# Designing a nanobody against a bacterial ABM domain

The target is an ABM domain-containing protein from bacteria, and the sequence here may be just one domain of it.

Target sequence: MIAIFVTFNIKLANLDQFMQASYGDAEGSVGNEPGCFRFDILKDKEVATRVHFYEVYKDQAAVDAHIKYPHYLNWRAEVEDYFENDPQITFMETAEFPIYSSDDLWMQQKHHMVSKIKS

Its binding site spans helices, strands and a loop, and the binder is a nanobody of 125 residues.

Starting nanobody: QVQLVESGGGSVQAGGSLRLSCAASGSTSKIRIMGWFRQAPGKEREGVAALSTRGGSTYYANSVKGRFTVSLDNAKNTVYLQMNSLKPEDTALYYCAADPHTLYPNLSPEMYDYWGQGTQVTVSA

This is the structural model for those sequences.
């Protein structure tokens, strides 16, 4: 699987708006994208206006699909002016773990999360 | 308004190398993703390579991984495509493009608003 970690520094005046837009993108991503297994919005513990995303996708095709969904495009259009500086983005792959696969855990978690979103 | 001008195309024998250049000008400050695409006669335009203008991330089509390298010279606002171990199937018109919509390198032509005129690459057997 592909994991993406994004760090945003957000203008103080726009932080609440950024969080609300980001909840919409996260819910749409997990709920509507078969290939998005995780989309966590994380607050930085030291810097109040710093927010991180931790995203997990099946493969590169799933990442390519994500950027075409209306929930991503709407988020991207709204939040452009909220950035204090350029977001920092790290792309990662799941490592093999001898005892179990992280991929299996994230696939199980996705099924549970979709059922909660639809309820 | 972003203008993209490709150069460096030409003819080469299989196994040879070429380096394409794409000079960007105009309102480039919001462009975070730049890419290379190609189109052979009678075929659809396909993604070749893309990078973040902010550094760190690249994306390559499987057909060019290990042979092609995309890079950026920020001082010149110029993106390069180093093409090694060229094959006849690499023969195409190569386009530079800029994506103002996303944060991630991508090979989806519909995400790119700005396109160059193209530079021809011909690889003979």

The site combines nonpolar residues, including I4, I67, W75, I89 and F91, with charged ones such as D64, K68, R76, E80 and D86. The nanobody reaches them with its three binding loops, CDR1, CDR2 and CDR3. Numbering runs sequentially along each chain and follows no antibody scheme.

All structures and outcomes here are computed, not measured. Each step makes one or more replacements in the best design so far and is judged against it.

Step 1. What does S108T do in the nanobody's CDR3? Prediction: binding is weaker. S108 hydrogen-bonds to the target's K68, whereas threonine only rests against it. The binder's M111 gains contact with K68, but its E110 loses a salt bridge to that lysine, suggesting that packing is a poor substitute for polar partners here.

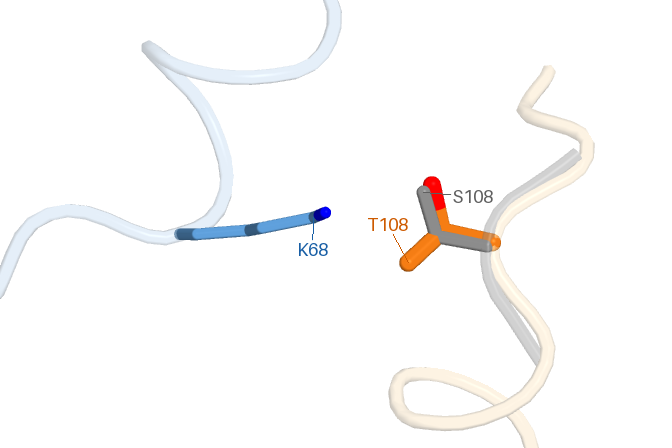
S108T beside the target's K68, with the old side chain gray, the new one orange and target residues blue. These views use one predicted model apiece and draw its polar contacts as dashes; the text counts only contacts that most of the models share.

Step 2. How does R54H fare in CDR2? Prediction: binding is about the same, so R54 stays. Arginine forms a salt bridge with the target's D86. Histidine still lies against D86 and offers a hydrogen bond instead, which may make up for the lost charge pair.

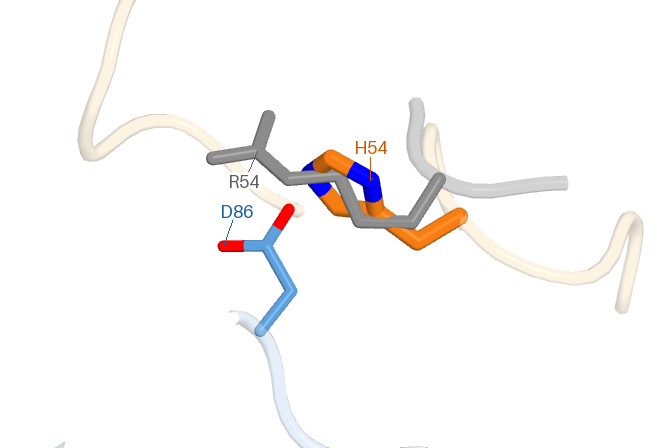
R54H next to the target's D86.

Step 3. What happens with R32K/L103I, in CDR1 and CDR3? Prediction: the design ranks far worse, and no reliable binding arrangement emerges. R32 had salt bridges to the target's E80 and D86, while L103 nestled against its W75, R76 and P87. Both replacements keep their chemical class, so reach or shape may matter, though neither can be blamed alone.

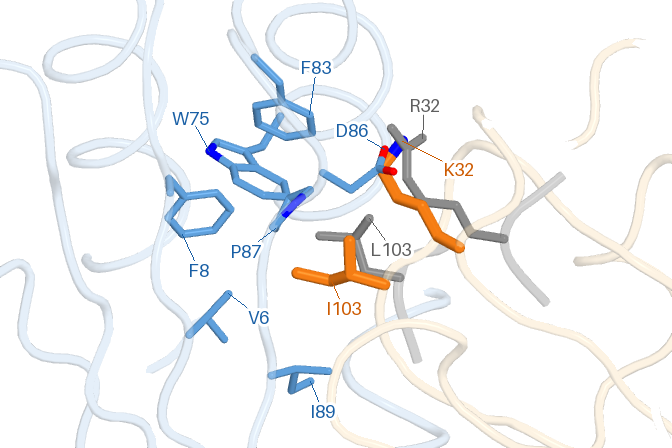
R32K/L103I among target residues including W75, F83, D86 and P87.

Step 4. What is the effect of S108A? Prediction: it is computed to be unfavorable. Alanine lacks the hydroxyl that bonds to the target's K68 and hardly reaches that residue. The binder's T102 also loses contact with the target's Y72. Together with step 1, this suggests that serine's hydrogen bond is useful.

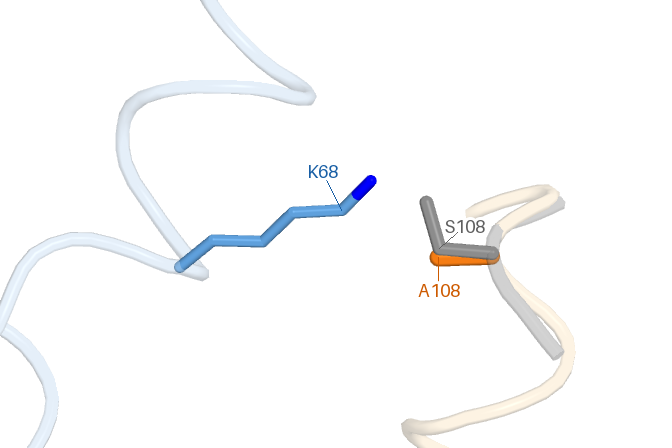
S108A beside the target's K68.

Step 5. How do the two acids of R32D/Y59E behave, in CDR1 and CDR2? Prediction: binding is much weaker, and the nanobody cannot be placed with confidence. R32 paired with the target's E80 and D86, and Y59 hydrogen-bonded to its D64. Both new acids would face negative charges, so repulsion is plausible at either position.

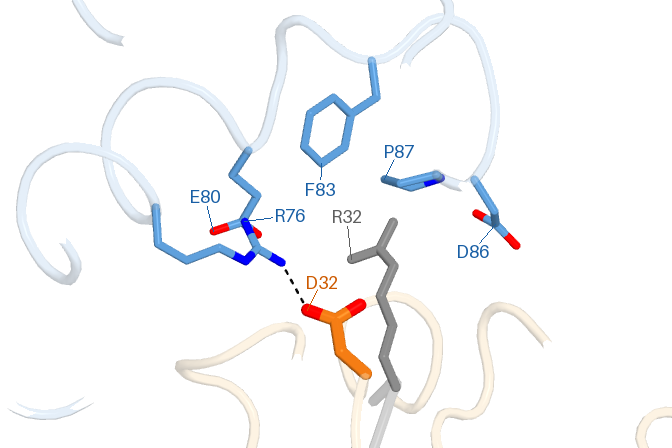
R32D near the target's R76, E80 and D86.

Step 6. What follows from Y104D/P105S in CDR3? Prediction: the effect is strongly negative, leaving no trustworthy model of the complex. Y104 sat among the target's I4, I67, I89 and F91 and hydrogen-bonded to its E55, while P105 leaned on F91. Small polar residues probably cover this greasy patch poorly, but their separate effects are unknown.

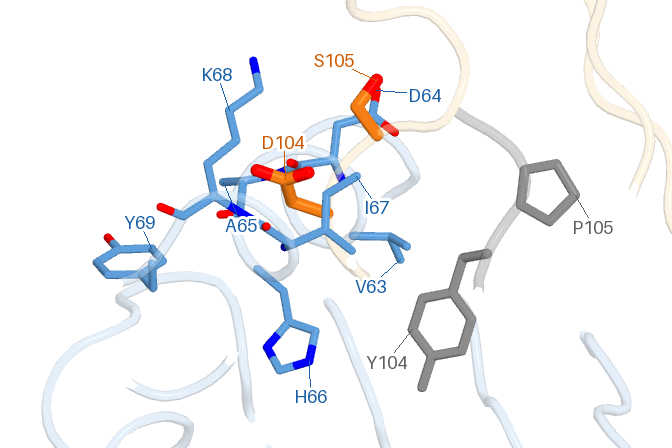
Y104D/P105S laid onto the earlier design's pose, near the target's V63, H66 and I67.

Step 7. How does L103Y compare? Prediction: it ranks far worse, with no dependable bound structure. Leucine fitted against the target's W75, R76 and P87, with a backbone hydrogen bond to Y72. Tyrosine is longer, more rigid and polar at its tip, and may not fit the same space.

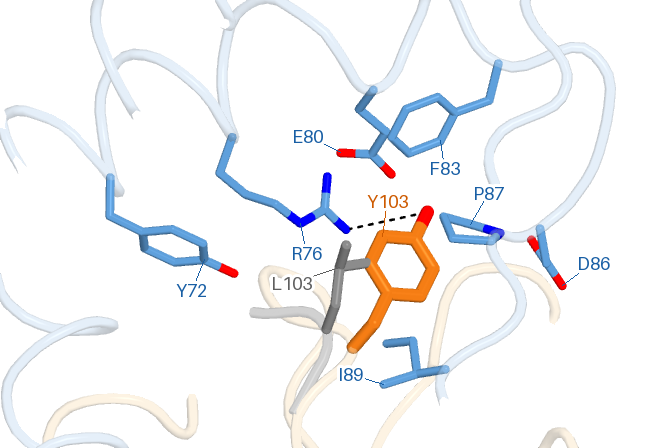
L103Y among the target's Y72, R76, F83 and P87.

Step 8. What about P105E? Prediction: the nanobody is expected to bind much more weakly, and its placement becomes uncertain. Proline touched the target's F91, and its ring also restricts the loop's backbone. Glutamate may loosen the loop while bringing a charge to a nonpolar surface.

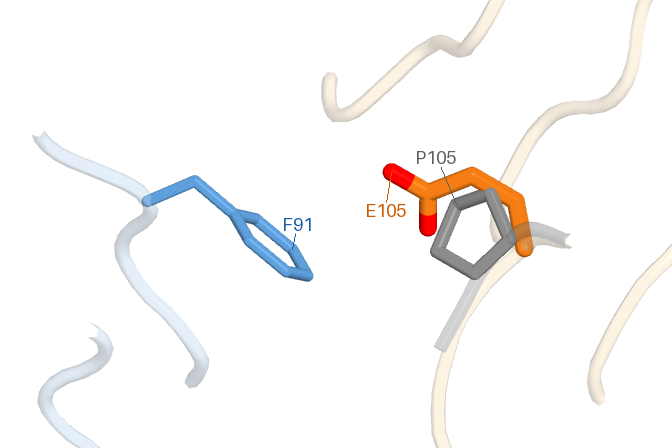
P105E laid onto the earlier design's pose, beside the target's F91.

Step 9. What does T102V do in CDR3? Prediction: it is computed to be highly unfavorable, and no convincing complex forms. Threonine lay against the target's I67 and Y72. Valine has nearly the same shape but no hydroxyl, so that group may matter, although the contacts do not show why.

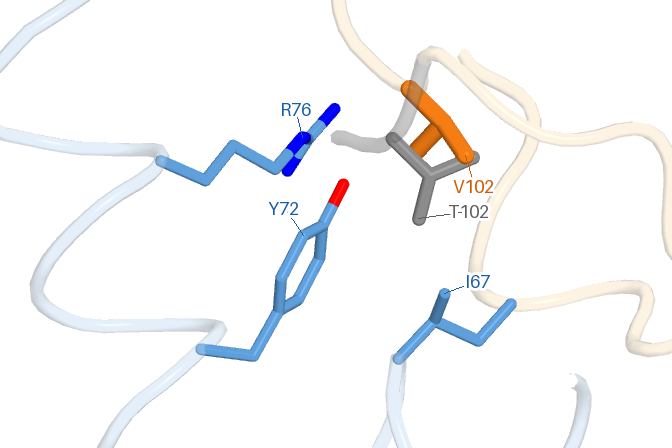
T102V with the target's I67, Y72 and R76.

Step 10. And T102S at the same position? Prediction: the ranking is essentially unchanged, and T102 stays. Serine only grazes the target's I67, Y72 and R76, and the binder's S57 loses contact with the target's F91. Since serine is tolerated and valine is not, the hydroxyl seems more important than the packing.

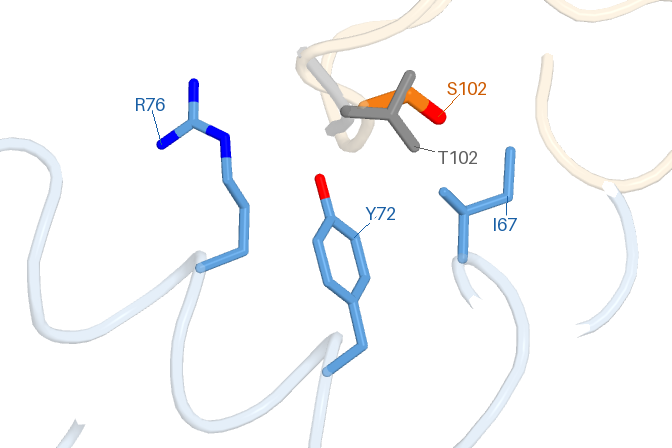
T102S with the target's I67, Y72 and R76.

Step 11. How does M111L fare in CDR3? Prediction: binding is stronger, and this becomes the best design so far. Both side chains rest on the target's I67, so the contacts do not explain the gain. Leucine is less flexible and may give up less freedom on binding.

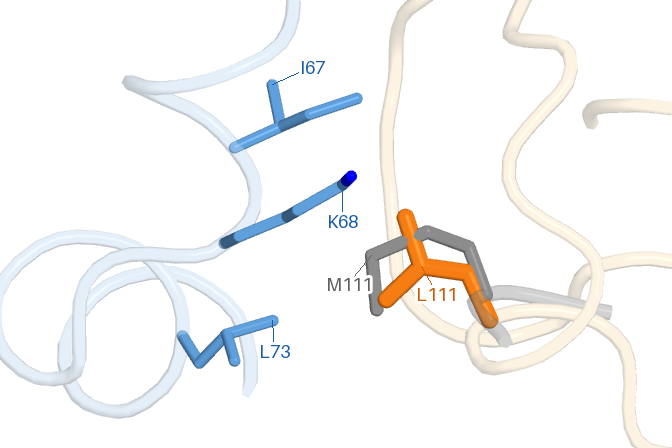
M111L near the target's I67, K68 and L73.

Step 12. What comes of removing a hydroxyl with Y104F? Prediction: the effect is neutral, so Y104 is retained. Phenylalanine loses the hydrogen bond to the target's E55, but keeps the nonpolar contacts and adds one with its V63. The aromatic ring appears to do most of the work.

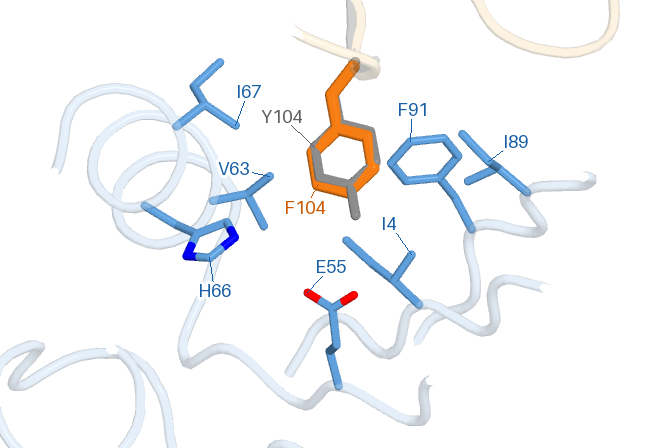
Y104F among the target's I4, E55, V63, I67, I89 and F91.

Step 13. What does R54K/S57N do in CDR2? Prediction: the nanobody is modelled to bind more tightly, and both replacements join M111L in the best design so far. Lysine preserves the salt bridge to the target's D86, and asparagine meets its F91 as serine did. These contacts reveal no clear cause, and neither replacement can take the credit alone.

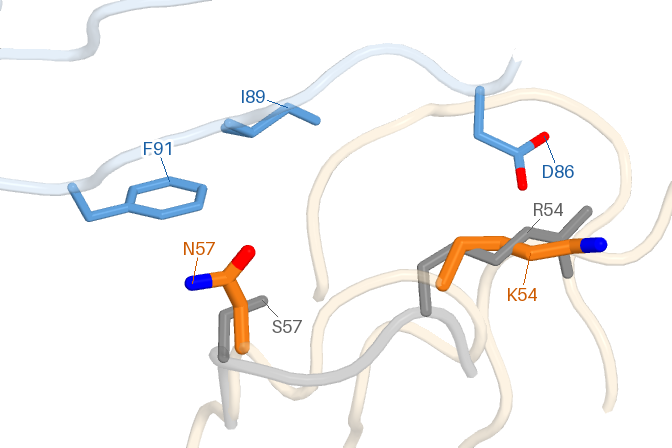
R54K/S57N with the target's D86, I89 and F91.

Step 14. How does K54H/Y59H compare? Prediction: it ranks far worse. H54 touches the target's D86 without a salt bridge, and H59 keeps contact with its Q60 but loses tyrosine's packing and hydrogen bond with D64. Histidine at 54 was tolerated in step 2, which hints at position 59, but that was a different background in which H54 hydrogen-bonded to D86.

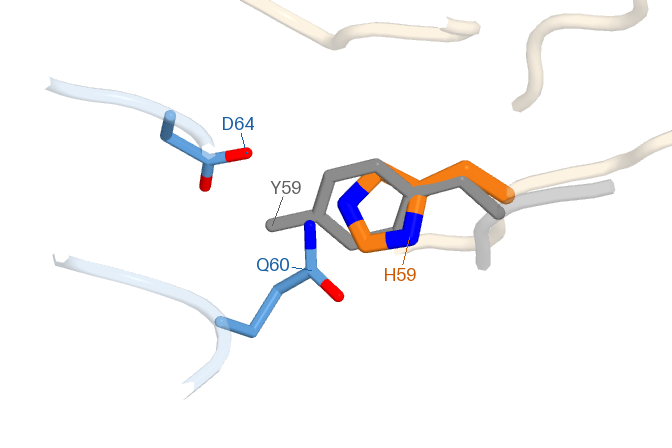
Y59H beside the target's Q60 and D64.

Step 15. What happens with R32Q/N106D, in CDR1 and CDR3? Prediction: binding is far weaker, with no credible placement on the target. Glutamine cannot form R32's salt bridges to the target's E80 and D86, and aspartate puts a charge where N106 met its nonpolar I67. Either replacement, or both, could be responsible.

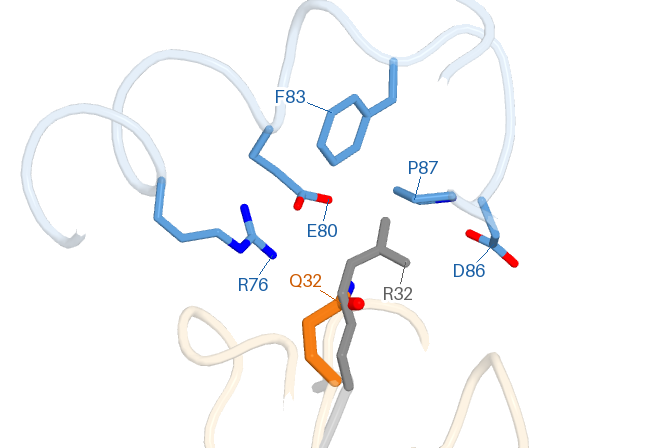
R32Q laid onto the earlier design's pose, near the target's R76, E80 and D86.

Step 16. What is the effect of R32Y? Prediction: it is positive, and Y32 enters the best design so far. Arginine paired with the target's E80 and D86 but sat near its positively charged R76. Tyrosine hydrogen-bonds to D86 and lies against D86 and P87, probably adding packing while relieving repulsion. Elsewhere, the binder's N57 gains a hydrogen bond to the target's I89 backbone, and its Y104 reaches the target's V6.

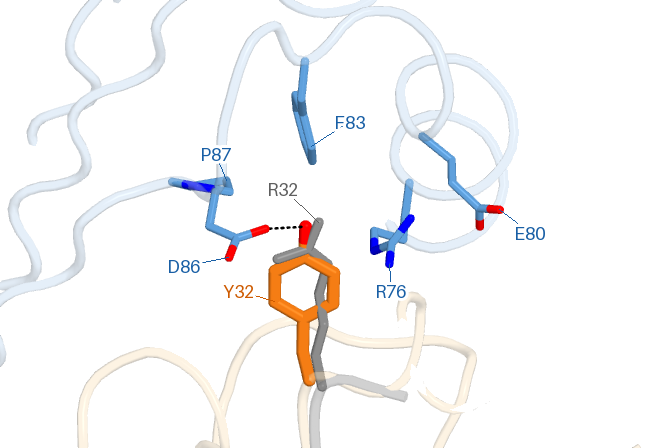
R32Y with the target's R76, E80, D86 and P87.

Step 17. How does Y59D fare? Prediction: the design is expected to bind far more weakly. Tyrosine's contacts with the target's Q60 and D64 give way to a negative charge close to D64, which probably repels it. The binder's Y104 also loses its contact with the target's V6.

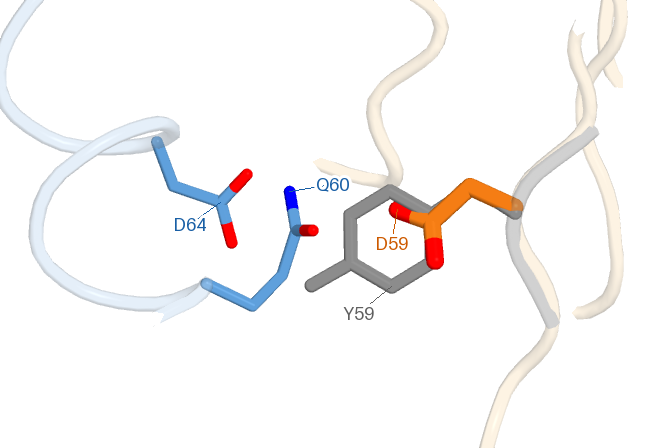
Y59D beside the target's Q60 and D64.

Step 18. What does H101F/L103D do in CDR3? Prediction: it is computed to be very unfavorable, and the bound arrangement is unresolved. H101 only brushed the target's Y72, L73 and R76, whereas L103 pressed against its W75 and R76. Exchanging that leucine for a charge is a likely cause, though the phenylalanine is not tested separately.

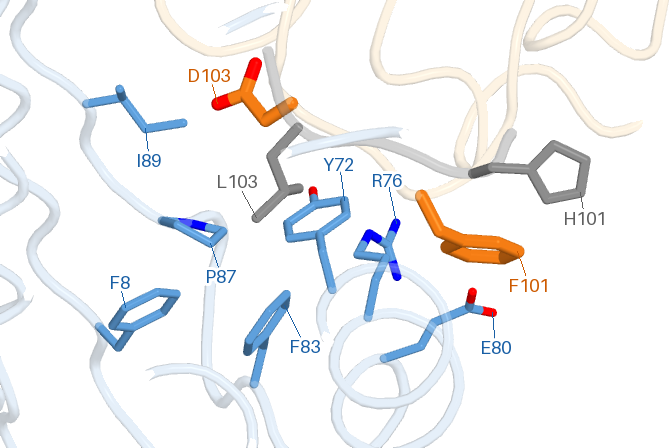
H101F/L103D laid onto the earlier design's pose, near the target's F8, Y72, R76 and P87.

The best design overall carries R32Y/R54K/S57N/M111L. It ranks far better than the starting nanobody, and its interface is predicted with confidence.

Final nanobody: QVQLVESGGGSVQAGGSLRLSCAASGSTSKIYIMGWFRQAPGKEREGVAALSTKGGNTYYANSVKGRFTVSLDNAKNTVYLQMNSLKPEDTALYYCAADPHTLYPNLSPELYDYWGQGTQVTVSA

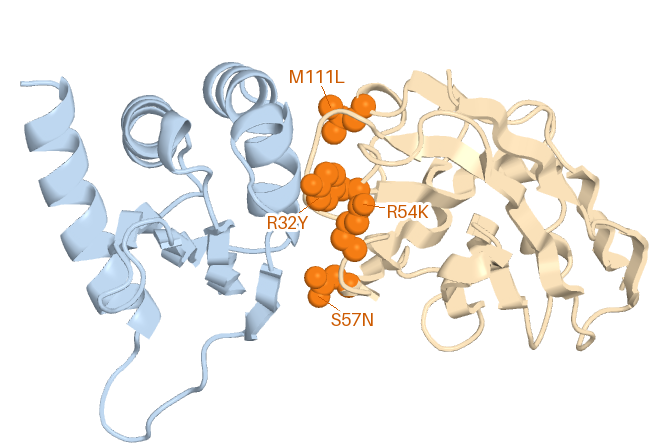
The final complex, with the target pale blue, the binder pale orange and the side chains that differ from the start as orange spheres.

So what does this target want from a binder? The predictions favor a CDR3 that covers its nonpolar surface: an aromatic ring at 104 against the target's I4, I67, I89 and F91, leucine at 103 against W75 and R76, and proline at 105 against F91. They prefer leucine to methionine at 111 and a small hydroxyl-bearing residue at 102. The binder's S108 and E110 give the target's K68 polar partners.

In the other loops, the predictions favor side chains that complement the target's acids. Tyrosines at 32 and 59 combine packing with hydrogen bonds to the target's D86 and D64, respectively. The binder's K54 and N57 are favored as a pair, meeting the target's D86 and the strand that holds I89 and F91.

The predictions argue against acids facing the target's acids or its nonpolar patch, tyrosine at binder position 103, valine at 102, and threonine or alanine at 108. Similar-looking side chains deserve caution: T102V is computed to be very costly, while the much larger change R32Y is computed to help.